# Designing a minibinder against a bacterial GYD domain

The target is a GYD domain-containing protein from bacteria.

Target sequence: METYIIHSEMTEKGLSEIANIPLVAEEIGQKLKEQGGELKGFYKTMGVIDYVAIIEAPNDKIALAAVMAFALTGYFNGTTLKAFTMKQMKDSLEITKKFK

Starting minibinder, 93 residues: SKAKRAKMSSAERREYLFSLVLEFFKKNGITYSEIFDEAEKSRAAELLAGALFLAGIDPDNATEEDFKEGIEGLSESMLDHLAEALEEYLAAQ

Structure prediction before any mutation:
Amino acid sequence: METYIIHSEMTEKGLSEIANIPLVAEEIGQKLKEQGGELKGFYKTMGVIDYVAIIEAPNDKIALAAVMAFALTGYFNGTTLKAFTMKQMKDSLEITKKFK
Amino acid sequence: SKAKRAKMSSAERREYLFSLVLEFFKKNGITYSEIFDEAEKSRAAELLAGALFLAGIDPDNATEEDFKEGIEGLSESMLDHLAEALEEYLAAQ
């Protein structure tokens, strides 16, 4: 299971249809769950970023599909980050030691 | 166009969108199950792949009827967004 963070600015369409945003997030979360993933959190944020989604997916294909579903809404202008747990980061340090 | 779609009923917009989907696949010469491989190449392909995901359709086994059924399940807002992306793509070809 892999972790991804999507942060986005709300589009003009998203603002005009803002009451739909919780509903589409719920819909995408349900479909993600059916595909073996999970919407771990979806937050309205204050500041330059309007929304943050934290998802888990079994692979990049499922994660990308969820990203594309968010895109289909037209509400979000987003950027996706692959997130690594501290365990994953520590495992990668063993490989980094080999570059010496 | 947006003006053309605004004159249509919901059912007419869905049939029109389906005609745009058929033209997209014809012009690209790909099968419906290849849409995820195409998603990085255009906004239209990205949104089509998103539509399959929301319909709960396995993209590796996607058929023409899966797209038709997926379109019927889209909100008017998503339908409009996808139609605009497809019109833009097809106009540029």

Every structure here is computed, and every change in binding reflects how a prediction model rates a variant's interface, with nothing measured in the lab.

## Around the target's Met68 and Leu72

The first step makes two edits to the binder, Ala39Ser and Leu82Val. Ala39, in helix 3, rests against the target's Met68, while Leu82, in helix 6, only grazes the target's Leu72. Predicted affinity decreases sharply, and the model cannot place the binder reliably. A polar hydroxyl may suit the methionine poorly, or valine may weaken helix 6, but the two effects cannot be separated.

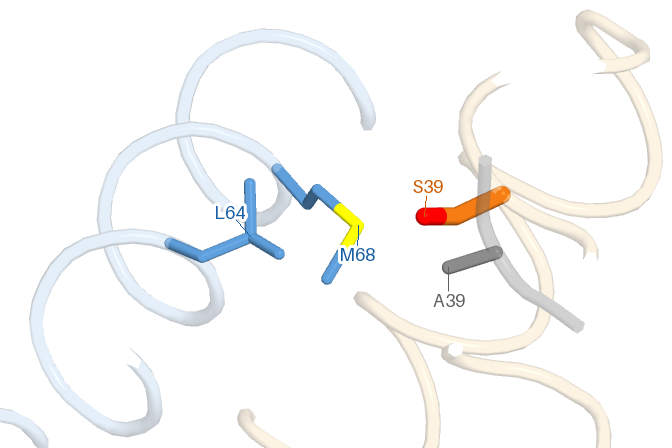
Ala39Ser beside the target's Leu64 and Met68, with the old side chain gray, the new one orange and target residues blue. The close-ups each come from a single predicted structure, whose polar contacts are dashed; the discussion ignores those that don't recur across predictions.

Working again from the starting design, Leu82Trp puts a large ring system at that light contact with the target's Leu72. The variant ranks far lower, with no trustworthy bound arrangement. Tryptophan is probably too bulky here, so a light contact need not mean there is room to fill.

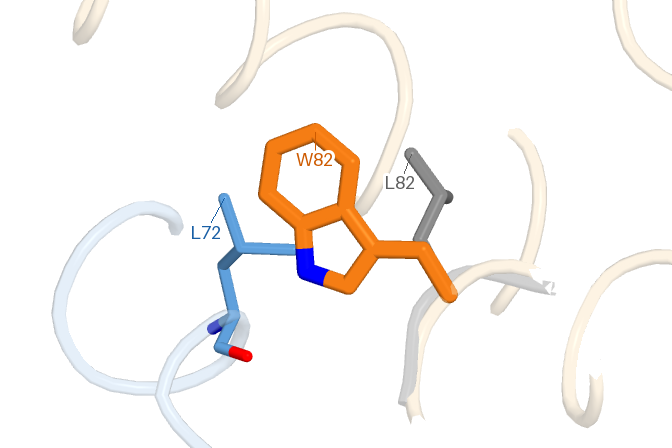
Leu82Trp near the target's Leu72, with the variant laid onto the earlier design's pose.

Next come Phe36Met and Leu47Phe together. The binder's Phe36, in helix 3, lies across the target's Lys61, Ala65 and Met68, and its Leu47, in helix 4, meets the target's Ala71 and Leu72. The pair is predicted to destabilize the complex severely, leaving the binder's placement uncertain. Both positions stay hydrophobic, which points to shape as the problem, though either edit could be responsible.

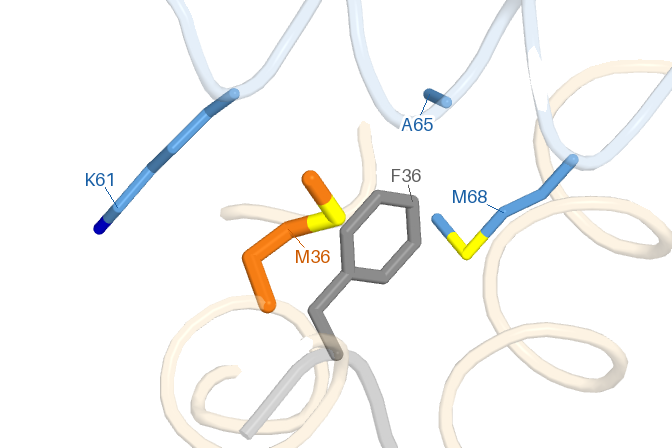
Phe36Met with the target's Lys61, Ala65 and Met68.

## Binder helix 2 and the loop at position 33

This step combines Leu17Ala, in helix 2, with Ser33Asp, in a loop. Neither original residue makes steady contact with the target. Predicted affinity increases greatly, and both edits are carried forward into the best design so far.

The new residues make no steady contact either, so the contacts do not explain the gain. The binder's own fold may settle differently, but neither edit can be credited individually.

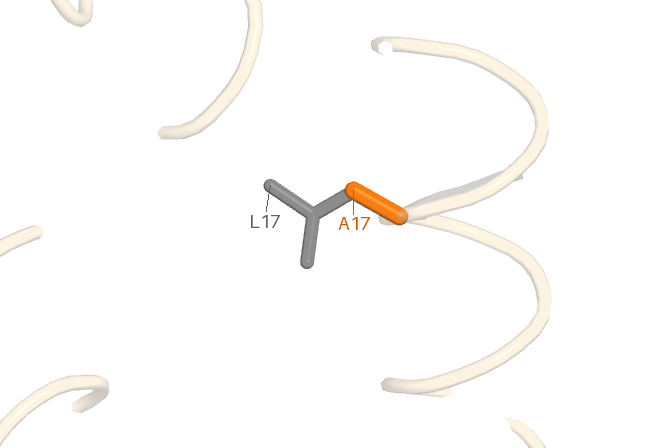
Leu17Ala, with no target residue close enough to draw.

## Aromatic side chains near the target's Ala65

Phe53Trp enlarges a ring in binder helix 4 that nestles among the target's Lys31, Leu32, Ala65, Ala66 and Ala69. The edit is computed to be strongly unfavorable, and no reliable docking emerges. The target's small alanines probably leave a hollow that fits phenylalanine but cannot take tryptophan's double ring.

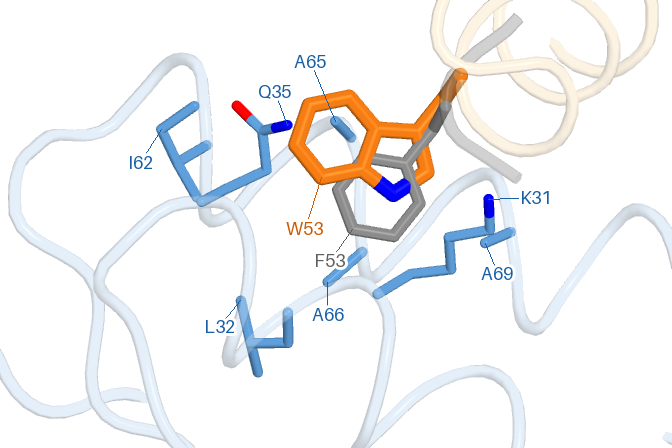
Phe53Trp among the target's Lys31, Leu32, Gln35, Ile62, Ala65, Ala66 and Ala69.

Phe36Tyr adds a hydroxyl to a binder ring that, in the best design so far, touches the target's Lys61, Leu64, Ala65 and Met68. This variant ranks lower. Tyrosine keeps those contacts except for Leu64, and the binder's Ala49 now leans on the target's Met68. The hydroxyl gains no hydrogen bond to the target and may nudge the ring out of place, so Phe36 stays.

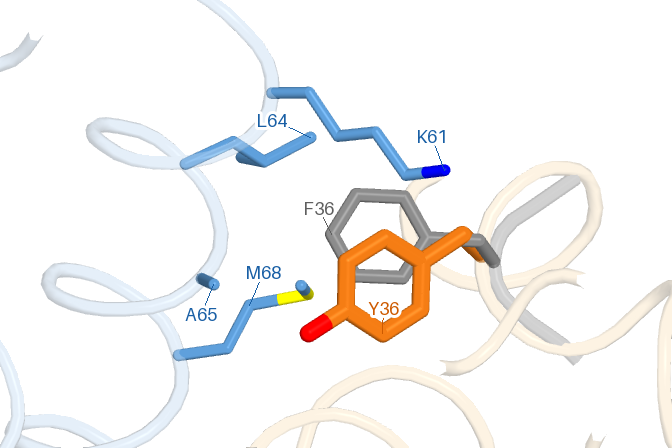
Phe36Tyr against the target's Lys61, Leu64, Ala65 and Met68.

## Around the target's Glu27

Leu74Arg puts a positive charge in a binder loop, where leucine just brushes the target's Leu72. The edit is predicted to be helpful and joins the best design so far.

Arginine still skims the target's Leu72 and also reaches lightly toward its Glu27. Meanwhile, the binder's His81 moves its hydrogen bond from the backbone of the target's Ala71 to that of Leu72, giving up its packing against that leucine. Attraction to the glutamate or the shifted histidine could contribute, although Arg74 forms no modelled salt bridge.

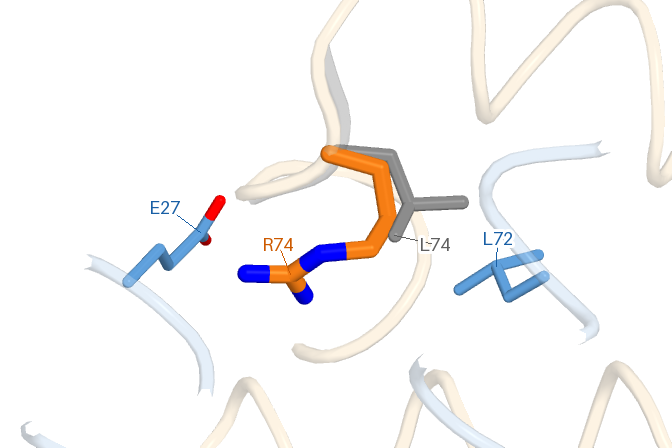
Leu74Arg near the target's Glu27 and Leu72.

In binder helix 4, Leu54Ile alters a side chain that sits against the target's Glu27, Ile28 and Ala69. Predicted affinity decreases steeply, and the model loses confidence in where the binder sits. Isoleucine has the same atoms as leucine but branches closer to the backbone, which suggests that this spot depends on exact shape.

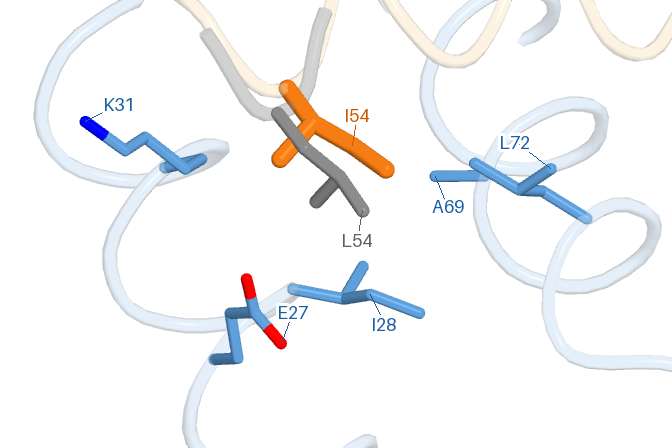
Leu54Ile near the target's Glu27, Ile28, Lys31, Ala69 and Leu72, with the variant laid onto the earlier design's pose.

Leu54Ala instead trims the same leucine to a methyl group. This is predicted to be very harmful, again without a dependable placement. Alanine probably falls short of the target's Glu27 and Ile28. Taken with the isoleucine result, this implies that both the reach and the branching of Leu54 matter, and it is retained.

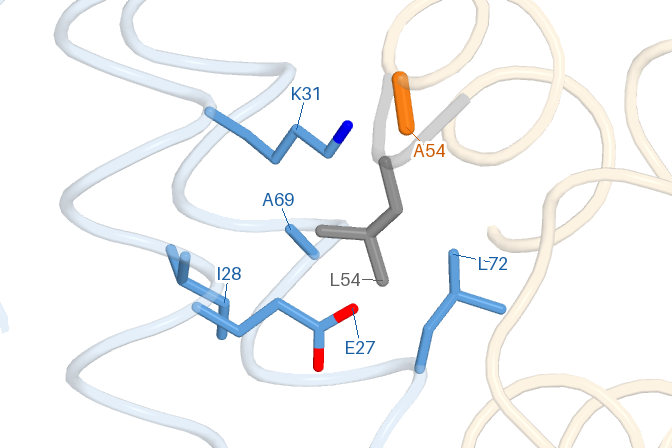
Leu54Ala with the target's Glu27, Ile28, Lys31, Ala69 and Leu72.

## Alanines in binder helices 4 and 6

Ala49Leu enlarges a helix 4 residue that has only a faint contact with the target's Met68. The edit is computed to be unfavorable, and Ala49 remains for the next step.

Leucine reaches the target's Leu64 and Ala65. The binder's Tyr32 gains packing and a hydrogen bond to the backbone of the target's Lys61, and the binder's Asp33 forms a salt bridge with that lysine. However, the binder's Phe36 leaves the target's Ala65 and Met68, and its Ala39 also loses Met68. Leucine seems to pry helix 3 away from the methionine, a cost the new contacts apparently do not repay.

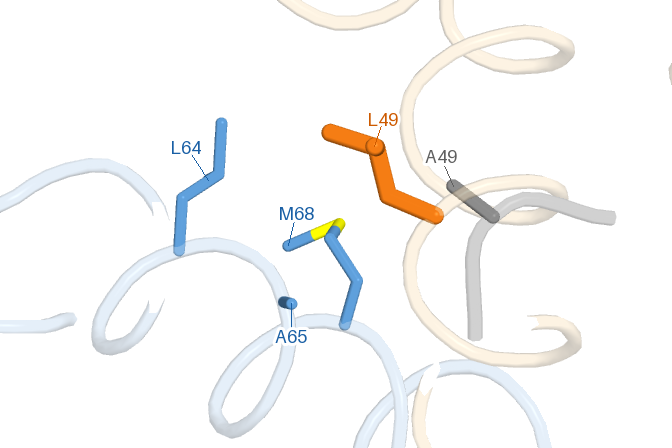
Ala49Leu beside the target's Leu64, Ala65 and Met68.

Ala83Leu adds bulk in binder helix 6, where alanine has no lasting contact with the target. Predicted affinity is essentially unchanged, and the edit is not kept. Leucine also stays clear of the target, which probably explains the indifference. Elsewhere, the binder's Asp60 gains some packing against the target's Lys61, with no evident benefit.

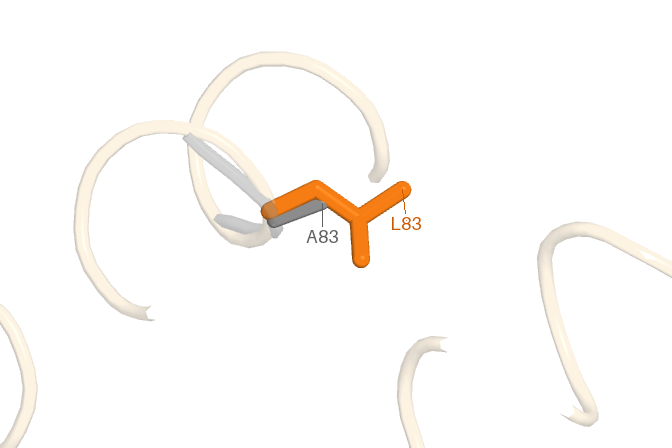
Ala83Leu, with no target residue near enough to be shown.

Ala49Val returns to the binder alanine that grazes the target's Met68, this time with a short, branched side chain. The edit is predicted to stabilize the complex and becomes part of the best design so far.

Valine touches the target's Ala65 and Met68, while the binder's Phe36 gives up both. Phe36 also lost them with leucine, so that loss alone cannot explain the different outcomes. Valine, however, takes over both contacts and leaves the binder's Ala39 on the methionine. It seems to fill the space without crowding its neighbors.

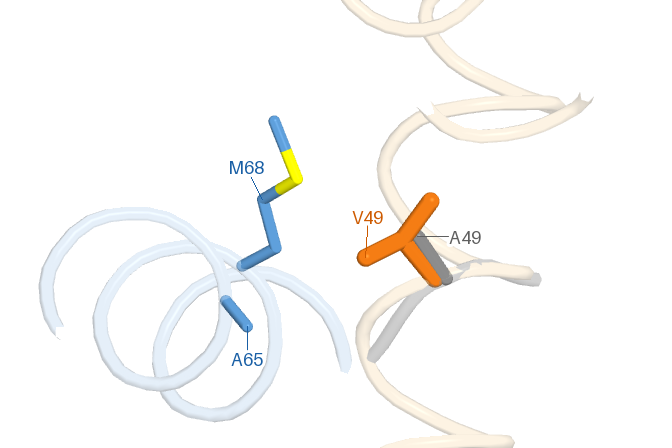
Ala49Val against the target's Ala65 and Met68.

## The binder's charged side chains

Arg43Lys exchanges one positive residue for another in helix 4, where arginine has a glancing contact with the target's Ala71. The variant ranks about the same, and Arg43 stays. Lysine makes no steady contact with the target, suggesting that the original touch contributes little.

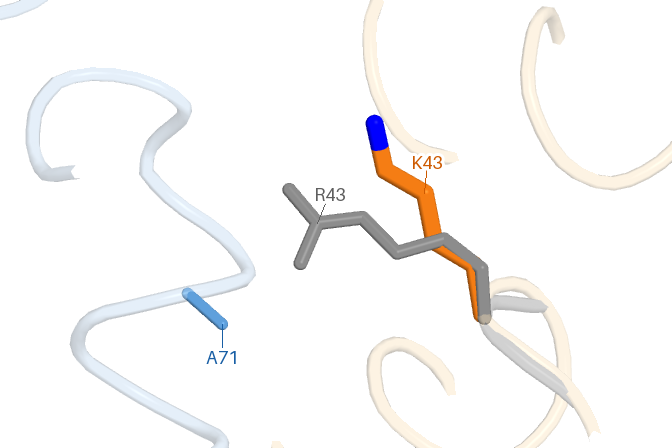
Arg43Lys near the target's Ala71.

Further along helix 4, Glu46Val removes a charge from a side chain that lies against the target's Met68 and Ala71. The edit is predicted to be harmless but brings no gain, so it is not adopted. Valine keeps the Met68 contact and loses Ala71. Glutamate's carbon stem probably matters more here than its charge.

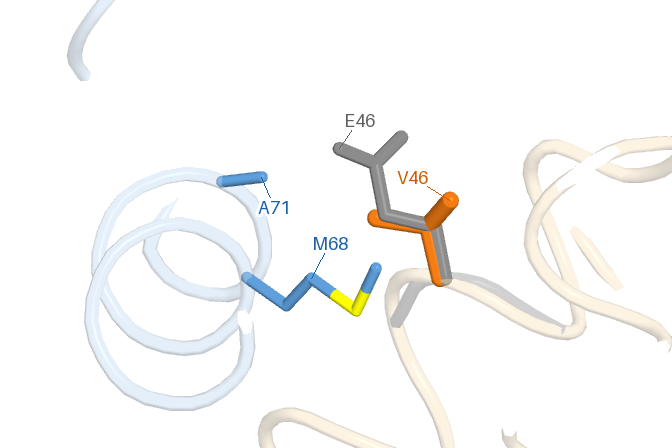
Glu46Val with the target's Met68 and Ala71.

Asp60Glu lengthens a binder loop residue that forms a salt bridge with the target's Lys61. Predicted affinity holds about level, and Asp60 is kept. Glutamate preserves the bridge and adds some packing against the lysine. That long, flexible partner can presumably accommodate either acid.

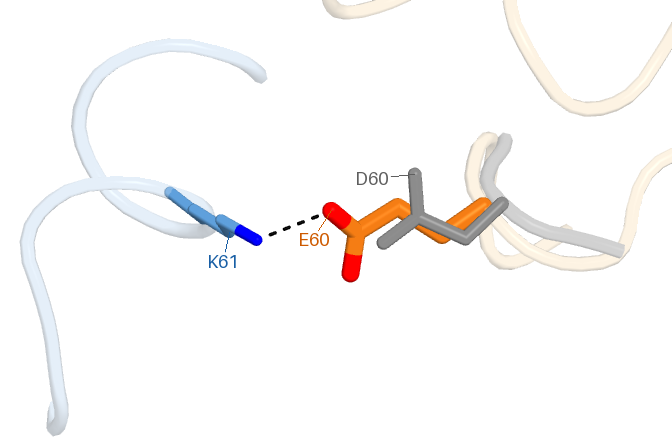
Asp60Glu next to the target's Lys61.

## The hydrophobic face of binder helix 4

Leu47Val and Leu54Gln arrive together. Leu47 touches the target's Ala71 and Leu72, and Leu54 touches its Glu27, Ile28 and Ala69. The combination ranks far lower, and the model finds no convincing way to dock it. Valine shortens one hydrophobic side chain and glutamine makes the other polar. The earlier results at position 54 make glutamine a plausible cause, but this step does not isolate it.

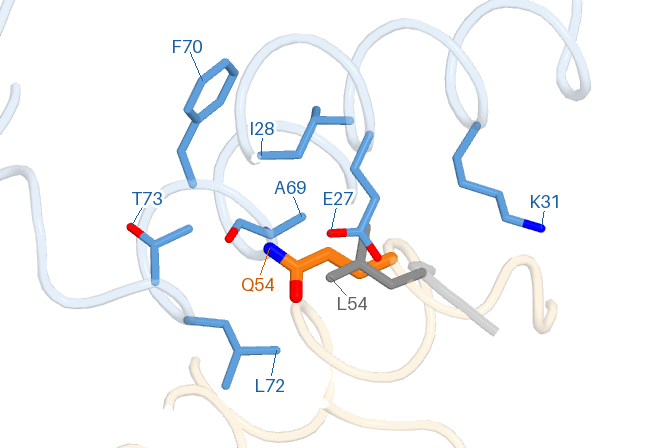
Leu54Gln near the target's Glu27, Ile28, Lys31, Ala69, Phe70, Leu72 and Thr73, with the variant laid onto the earlier design's pose.

Val49Met puts a long, flexible side chain where the binder's valine meets the target's Ala65 and Met68. Predicted affinity decreases, and valine stays. Methionine holds on to Met68 but loses Ala65. Of the residues tried here, only valine engages both, perhaps because alanine is too small while leucine and methionine extend too far.

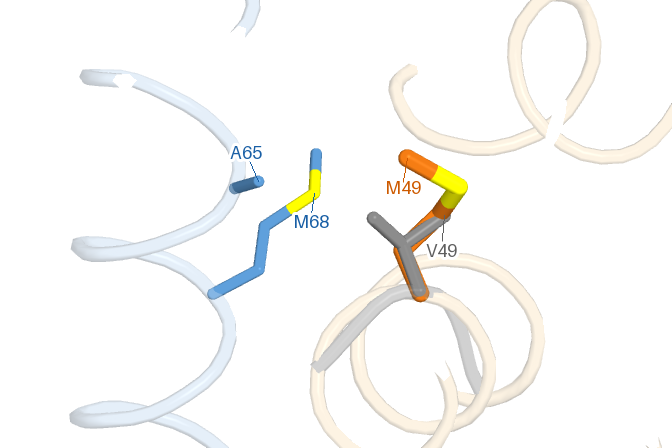
Val49Met beside the target's Ala65 and Met68.

## The resulting complex

The best design overall carries Leu17Ala, Ser33Asp, Ala49Val and Leu74Arg. It ranks far higher than the starting design, and its interface is predicted with confidence.

Final sequence: SKAKRAKMSSAERREYAFSLVLEFFKKNGITYDEIFDEAEKSRAAELLVGALFLAGIDPDNATEEDFKEGIEGRSESMLDHLAEALEEYLAAQ

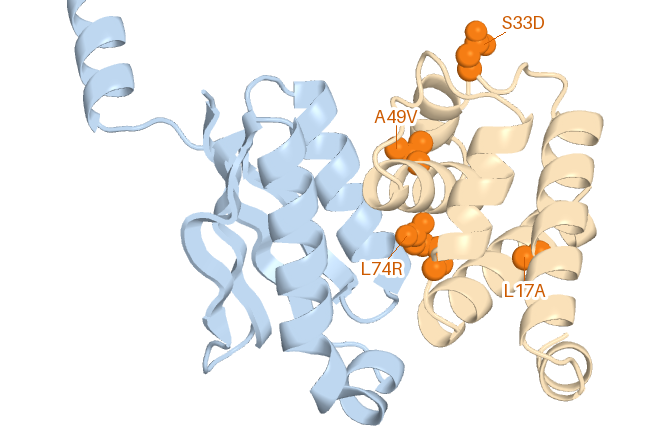
The whole final complex, with the target pale blue, the binder pale orange and the side chains that differ from the start as orange spheres.

## What this target wants from a binder

The predictions favor closely fitted hydrophobic side chains along the target helix that carries Ala65, Met68, Ala69 and Leu72. Binder helix 4 supplies much of this fit. It needs phenylalanine at 53, among the target's Leu32 and small alanines, leucine at 54 against the target's Ile28 and Ala69, and a compact valine at 49 between the target's Ala65 and Met68. On helix 3, phenylalanine is preferred to tyrosine at 36. The binder's Ala39 and Leu47 also belong to this surface, but they were changed only in paired edits, so their individual requirements remain uncertain.

Polar contacts border this patch. Either acid at binder position 60 pairs with the target's Lys61, and arginine is favored over leucine at 74, near the target's Glu27. In helix 6, the binder's Ser77 hydrogen-bonds to the target's Lys13, Glu17 and Tyr75, its His81 bonds to the backbone of the target's Leu72, and its Met78 rests against the target's Val24, Leu72 and Thr73. Those three binder positions were never edited.

Away from the contacts, the predictions favor keeping Ala17 and Asp33 together in the binder, while its positions 43, 46 and 83 tolerate the replacements tried. They argue against tryptophan at 53 or 82, longer side chains at 49, and shrinking or reshaping Leu54, where even isoleucine carries a large predicted cost.